User: A valine, set in a strand otherwise crowded with charged and polar residues, marks this site on a putative ATP-dependent zinc protease domain-containing protein from Pseudomonadota. The design is a 71-residue minibinder.

The target, possibly one domain of the full protein: MIIGACEWVALPDLGISQLRARVDTGAKSCAMHASDIEQVERDGVSFAIFHVPIGRHEATRWQRCEAEVRRIRRVRNTSGELEERLTIRTPVVIGHSRWDVDITLTNREKMRYRMLLGRTAMENHALVYPARTFLQGKPRL

The starting binder: ELKEMTLDELEEELKKSKGGKSLLKFLKKNGFMEDLENPKAKYDEKEKIVYLKYEEDGKERNYRIRKVKNR

Predicted complex (target, then binder):
């Protein structure tokens, strides 16, 4: 499918029916803003519980999400502090298409787009036409 | 090595630090502090990890719960 510089996405297993994503061919993996992240391991299976902001600033609602953790990376920032980056796997819907993607949970609170769609999500699914936006319309669930 | 405790003892232990209070708030919000059958807990204060087990449908469930640091 052909996607623009940004698209509407759904993350149905996270209870997110519509979220704006920047299409970023410079990023390998998807990233999404999340807060209040807890890791819960139940009988050896690792899950993340986290919250994603939906909507505009004054009408923001916090969606509680659960997803299986694919991996955890510990990354040292420039100030020497350790940060943890959890990667989840969950279906994405763009237009009429649905497929599984990996998403790294990060702090993107101050970013215009709280989600990035990276190359691994686009591979075998999408071609990018950067001169247009929202080519696929609202996600079809 | 970690001391096994009741949920009441876990609550008192978690109240002793900011990180523990954050975990306690999470546990209460998600139903881990009430209505559990034969609950037993351990708290690793150094790593900020709660270990919880209880009976569910005649089987023992084991949880390992921690706050993720993202900045």

How do they meet?

Model: Every structure and every effect on binding described here is predicted by computation, not measured. The binder's third strand pairs with the target through backbone hydrogen bonds, from binder Asn62, Arg64 and Arg66 to target Asp43, Glu41 and Gln39. The valine, target Val40, is covered by binder Tyr63 and Ile65 from that strand and Phe26 from the second helix. Salt bridges join binder Glu56, Arg61, Arg66 and Lys67 to target Arg42, Asp43, Glu84 and Glu38, respectively. The binder's tail runs on past target Ile37.

User: What does R61L/R71V do?

Model: This variant is a poorer predicted binder than the start. Binder Arg61 lies against target Arg42 and pairs with target Asp43, whereas leucine only grazes the aspartate. The bridge from binder Glu56 to target Arg42 also goes. At the binder's tip, Val71 settles against target Asn107, apparently too little to compensate.

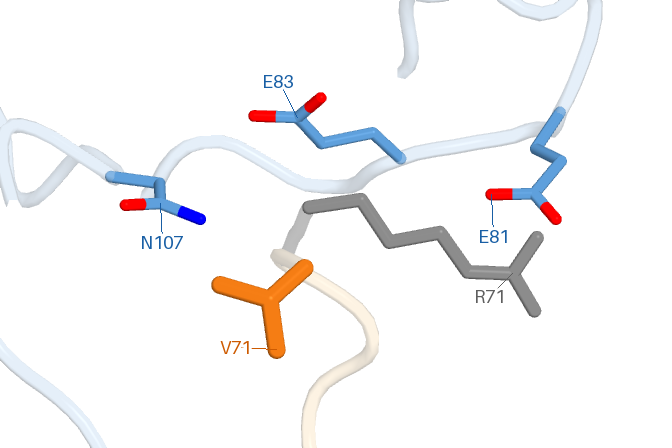
R71V is shown near target Glu81, Glu83 and Asn107, with the old side chain gray, the new one orange and target residues blue. The close-ups each come from a single predicted structure, whose polar contacts are dashed; the discussion ignores those that don't recur across predictions.

User: And V68I/N70Q/R71E, all in the tail?

Model: The predicted effect is positive, and this becomes the best design so far. Binder Ile68 keeps the backbone bond to target Ile37 and its contacts with target Gln39 and Leu86, while exchanging target Glu38 for Glu84. Binder Gln70 bonds to the backbone of target Ala34, as asparagine does, and binder Glu71 sits near the like-charged target Glu83. The larger isoleucine may fill its space better, but no edit can be credited alone.

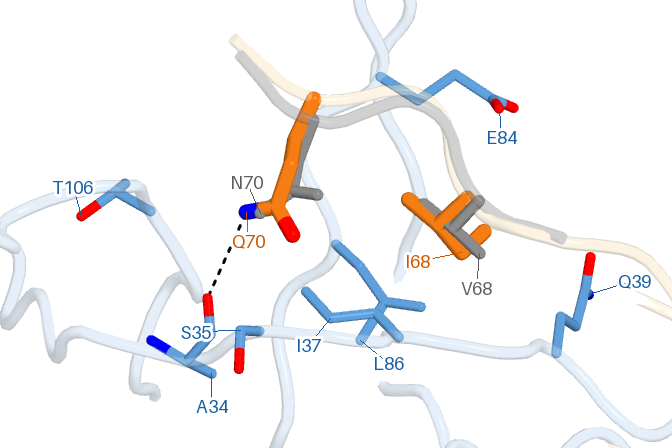
V68I and N70Q appear with target residues including Ala34, Ile37, Gln39, Glu84 and Leu86.

User: Building on that, what about E56K/N62E/R64K?

Model: It scores far below the best design so far. The backbone bonds at binder positions 62 and 64 survive, but target Arg42 loses its salt bridge to binder Glu56, its packing with binder Arg61 and its hydrogen bond to binder Tyr63. Replacing that arginine's acidic partner with a positive charge probably unsettles the whole cluster.

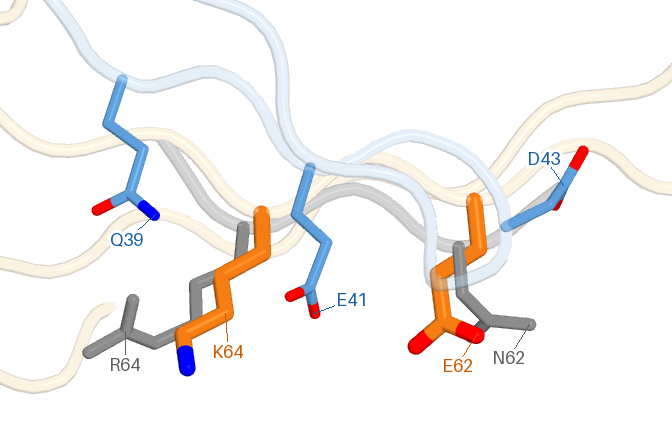
N62E and R64K are drawn beside target Gln39, Glu41 and Asp43.

User: How does F26K/I65Q fare?

Model: It is predicted to diminish binding sharply. Binder Phe26 normally rests on target Glu38, Val40 and Ile49, and binder Ile65 on the same valine. No reliable bound arrangement emerges, so the new contacts are unknown, but polar side chains plausibly make a poor cover for this hydrophobic patch.

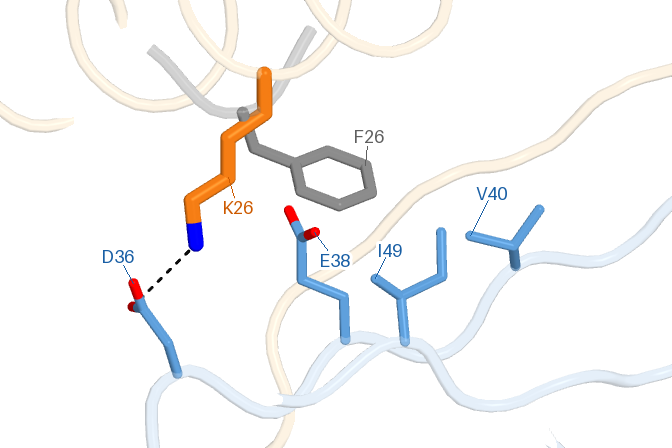
F26K is shown with target Asp36, Glu38, Val40 and Ile49.

User: What happens with E60L/I65A?

Model: The variant underperforms badly in silico, and its placement on the target is uncertain. Binder Glu60 only brushes target Asp43, while binder Ile65 presses on target Val40. Shrinking the isoleucine to a methyl group is therefore the likelier cause, although the edits are not separated.

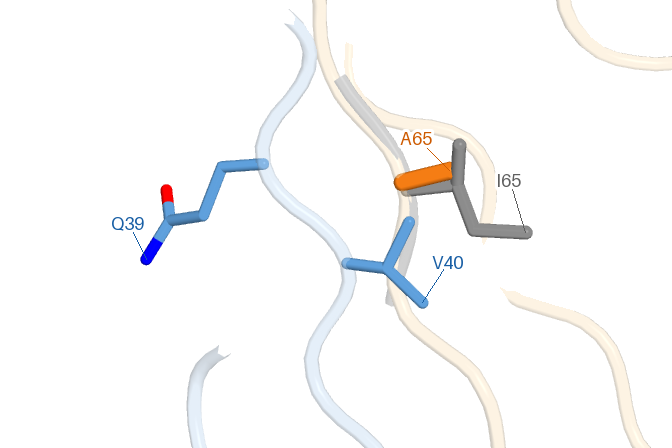
I65A appears next to target Gln39 and Val40.

User: And F26V/R61D?

Model: The predicted effect is strongly negative, with no trustworthy complex to inspect. Valine is hydrophobic but may be too short to span the patch under binder Phe26. Aspartate at binder position 61 would face target Asp43 with a like charge, in place of a salt bridge.

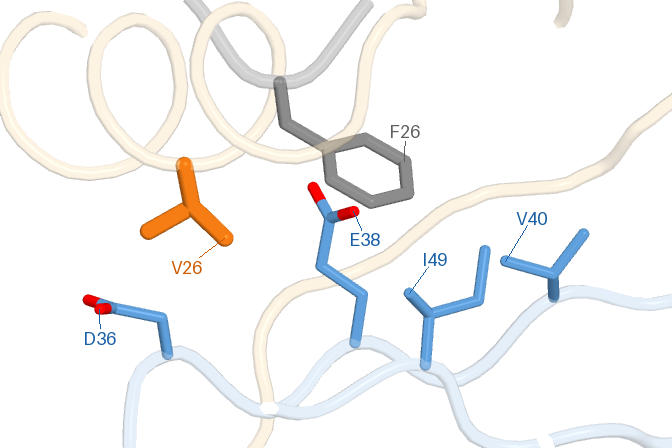
F26V is drawn with target Asp36, Glu38, Val40 and Ile49.

User: What about R61K/R66Y?

Model: This is a much poorer predicted binder, and how it would dock is unresolved. Binder Arg66 hydrogen-bonds to target Gln39 and forms a salt bridge with target Glu84, a charge pairing that tyrosine cannot supply. Lysine keeps the charge at binder position 61 but lacks arginine's flat, branched end, so either edit could contribute.

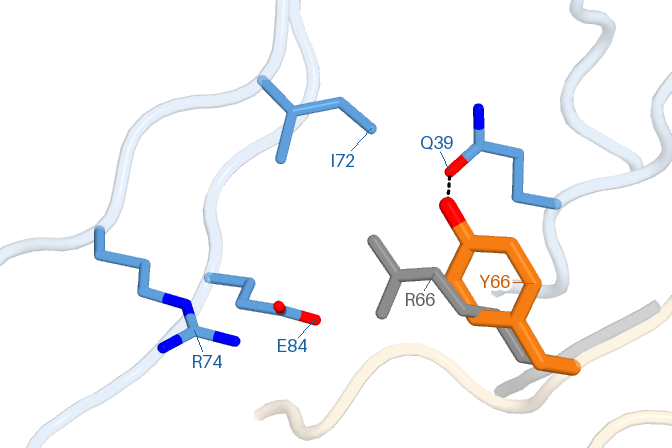
R66Y is shown among target Gln39, Ile72, Arg74 and Glu84.

User: How does R61I/Y63W compare?

Model: It scores below the best design so far. Binder Trp63 still covers target Val40 and Arg42 and also reaches target Phe47, but it lacks tyrosine's hydrogen bond to that arginine. Binder Ile61 touches target Arg42 without bridging to target Asp43. The added packing seems not to repay the lost polar bonds.

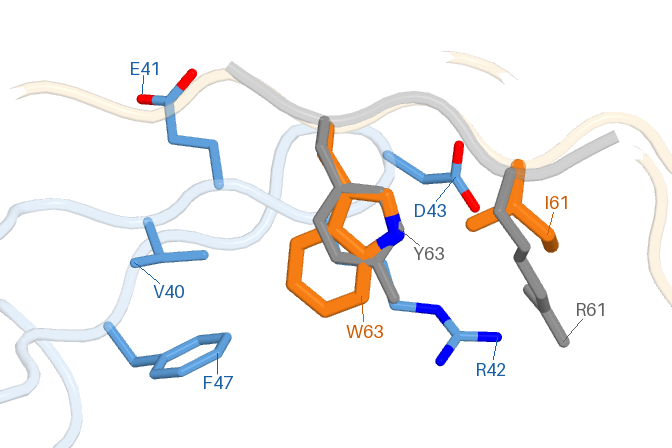
Y63W and R61I appear with target Val40, Glu41, Arg42, Asp43 and Phe47.

User: What does F26L/N30E/R64G do?

Model: It is predicted to diminish binding greatly. Binder Leu26 touches target Glu38 but no longer reaches target Val40 or Ile49. In a binder loop, Glu30 turns a hydrogen bond with the target's Arg64 into a salt bridge, though it also approaches the like-charged target Glu38. Binder Gly64 retains its backbone bond, yet glycine may loosen the strand. Binder Lys67 and Gln70 also lose their bonds to target Glu38 and Ala34.

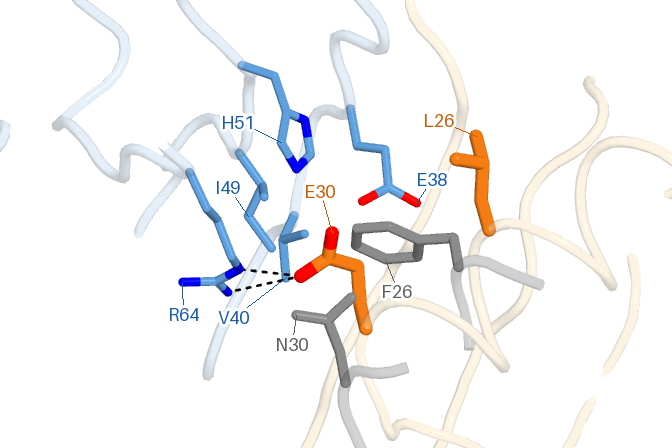
N30E and F26L are drawn with target Glu38, Val40, Ile49, His51 and Arg64.

User: And R61K/K69E?

Model: In silico, it underperforms by a wide margin. Binder position 69 holds target Glu84 through its backbone, and glutamate preserves that. Binder Lys61, however, hardly reaches target Asp43, and target Arg42 loses its bonds to binder Glu56 and Tyr63. This suggests that positive charge alone cannot replace the binder's arginine, though adding an acid near an acidic surface may also cost something.

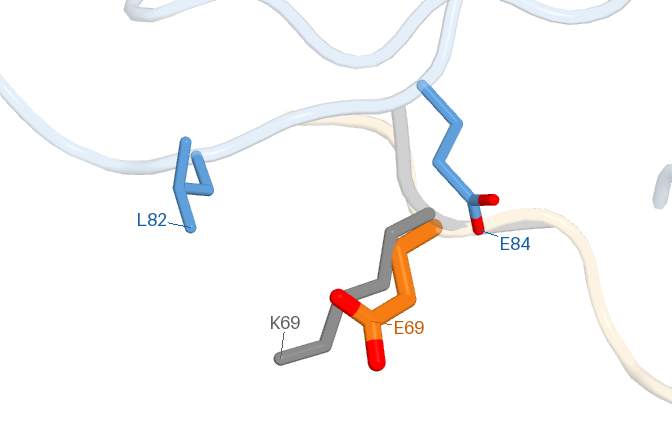
K69E is shown beside target Leu82 and Glu84.

User: What comes of F26K/Y63D?

Model: It scores far below the best design so far and yields no dependable bound structure. Both aromatic rings over target Val40 give way to charged groups. Aspartate could in principle pair with target Arg42, but presumably cannot replace the tyrosine's broad packing surface.

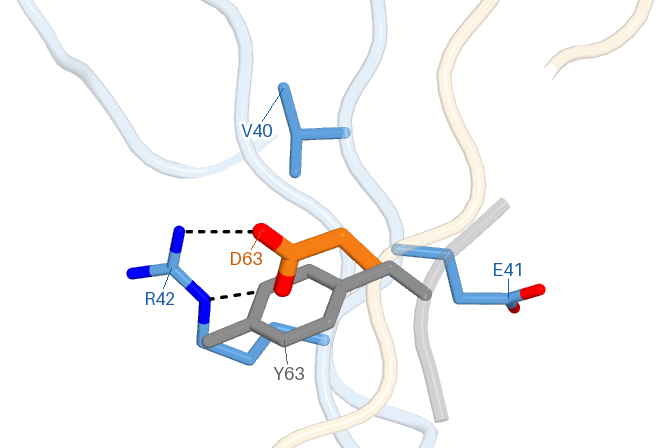
Y63D appears with target Val40, Glu41 and Arg42.

User: How about R61K/Q70D?

Model: The predicted effect is large and negative, and the binding geometry is left uncertain. Binder Gln70 lies against target Ile37 and bonds to the backbone of target Ala34. Aspartate is shorter, charged and lacks the amide's hydrogen-bond donor. Its role is unclear, though, because R61K is shared with other variants that fall far behind.

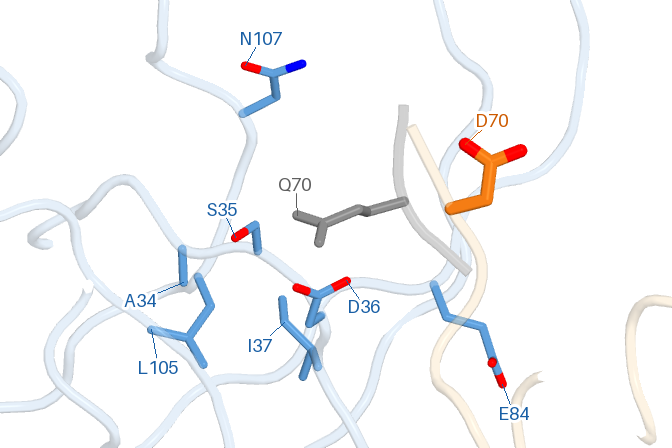
Q70D is drawn with target residues including Ala34, Asp36, Ile37 and Glu84.

User: And R66I/E71I?

Model: This variant is a far poorer predicted binder, with no credible docking. Removing binder Glu71 should ease any repulsion from target Glu83, but isoleucine cannot reproduce the side-chain bonds from binder Arg66 to target Gln39 and Glu84. As with tyrosine at that position, losing them is a plausible cause.

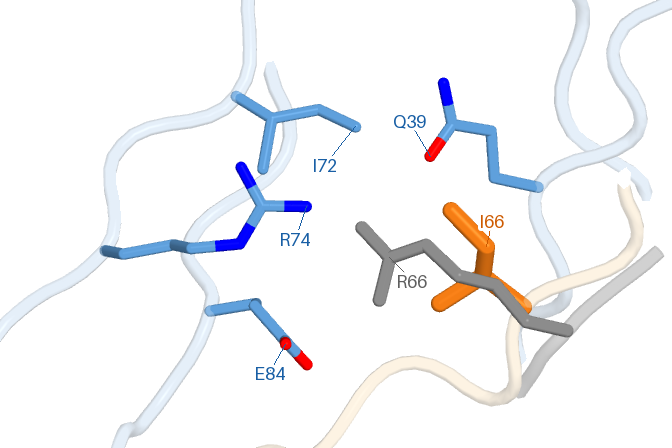
R66I is shown among target Gln39, Ile72, Arg74 and Glu84.

User: What does M33F/E37K do?

Model: It is predicted to boost binding, and both edits join the best design so far. These binder loop positions make no lasting contact with the target before or after, so contacts do not explain the gain. A steadier loop or a better charge match to the acidic site is possible, but speculative.

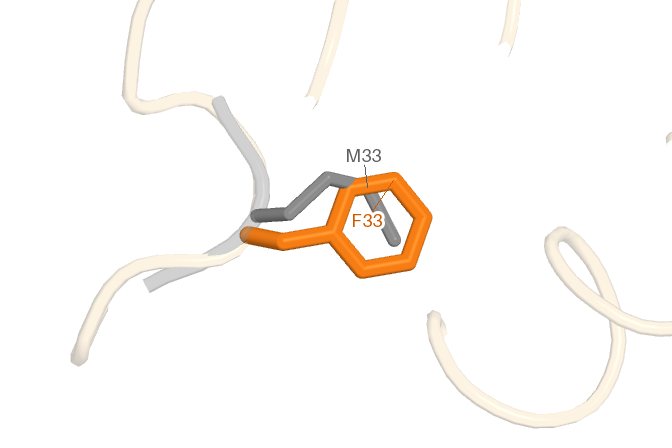
M33F is shown with no target residue near enough to draw.

User: From there, what about F26H/Q70L?

Model: It underperforms heavily in silico. Binder His26 contacts target Asp36 and Glu38, leaving target Val40 and Ile49. Binder Leu70 lies against target Ile37 and Thr106 but cannot hydrogen-bond to target Ala34. Binder Lys67 also loses its bridge to target Glu38, and binder Lys69 a bond to target Glu84. New hydrogen bonds from binder Lys29 and Asn30 to target His51 and Glu38 apparently fall short of compensating.

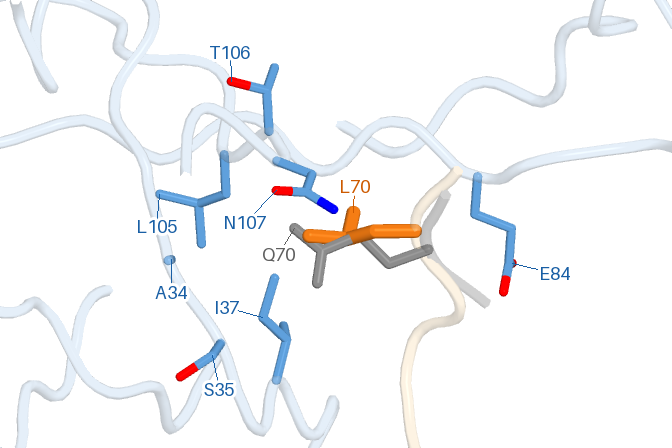
Q70L appears with target residues including Ala34, Ile37 and Thr106.

User: How does I65L/K67T fare?

Model: The predicted effect is negative. Binder Leu65 still meets target Val40. Binder Lys67, which bridges to both target Asp36 and Glu38 in the best design so far, becomes a threonine that hydrogen-bonds to the glutamate and rests against it. A neutral group may suit this acidic pair less well, though leucine's different shape could matter too.

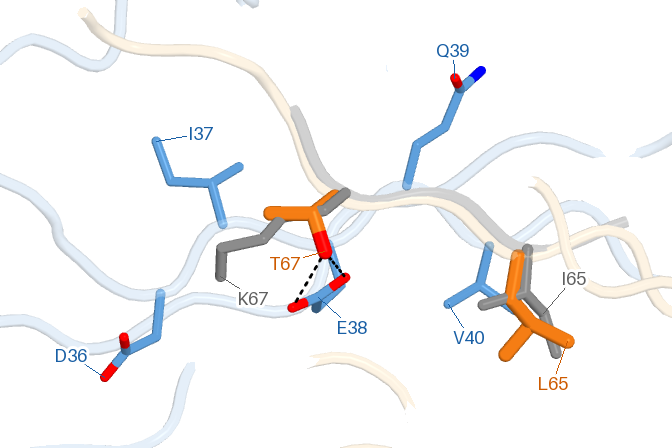
K67T and I65L are drawn along target Asp36 through Val40.

User: And E34Y/E71R?

Model: This variant outperforms the best design so far in silico and takes its place. Binder Tyr34, in a loop, has no persistent target contact, and the restored binder Arg71 only skims target Asn77, Glu81, Glu83 and Asn107. Elsewhere, binder Phe32 now closes onto target Val40. That packing, or less negative charge near an acidic surface, may account for the gain.

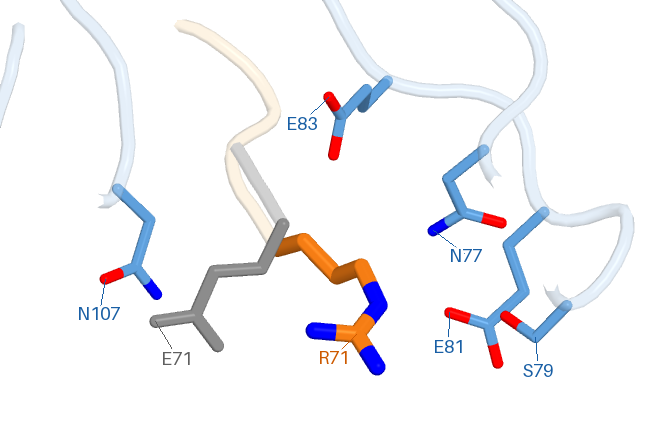
E71R is shown near target Asn77, Ser79, Glu81, Glu83 and Asn107.

User: What happens with R61E/I65V/I68M?

Model: It is a much poorer predicted binder and cannot be placed reliably on the target. Binder Glu61 would confront target Asp43 with a like charge, and binder Val65 offers target Val40 less surface. Binder Met68 puts a flexible chain where isoleucine fits against target Ile37 and Leu86. Any of these could contribute.

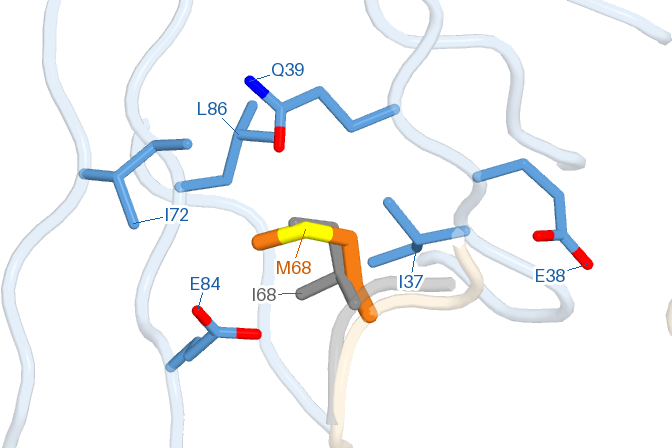
I68M appears with target residues including Ile37, Gln39, Glu84 and Leu86.

User: Which design is best overall?

Model: The one carrying M33F/E34Y/E37K/V68I/N70Q, with binder position 71 back at its original arginine. It is a far better predicted binder than the start, and its interface is modelled with confidence.

Its sequence: ELKEMTLDELEEELKKSKGGKSLLKFLKKNGFFYDLKNPKAKYDEKEKIVYLKYEEDGKERNYRIRKIKQR

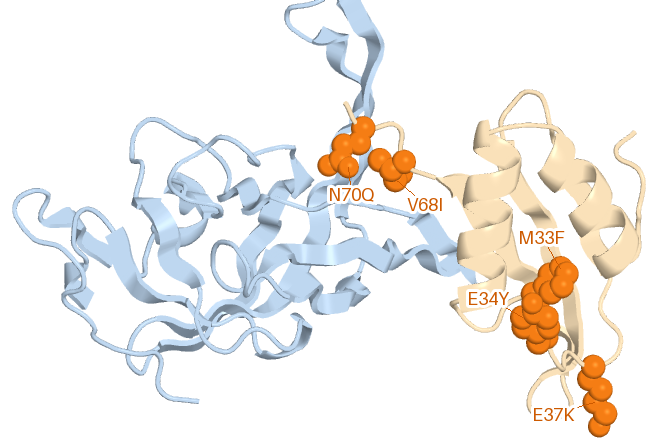
The whole final complex is shown with the target pale blue, the binder pale orange and side chains that differ from the start as orange spheres.

User: What does this target want from a binder?

Model: The predictions favor a strand and tail that pair along target Ile37 to Asp43, with hydrophobic cover over target Val40. Binder Phe26, Tyr63 and Ile65 supply that cover, joined by Phe32. Around it they favor matched charges: binder Glu56 and Arg61 at target Arg42 and Asp43, binder Arg66 at target Glu84, and binder Lys67 at target Glu38. In the tail, the preferred combination is a branched hydrophobic residue at position 68 and an amide at 70 that reaches the backbone of target Ala34.

Because the edits come in groups, each individual preference is an inference. Still, the predictions disfavor smaller or polar residues over the valine, the loss of those salt bridges, and replacing binder Arg61, even with lysine. They favor keeping that core intact and making changes in the binder's tail and the loop after its second helix.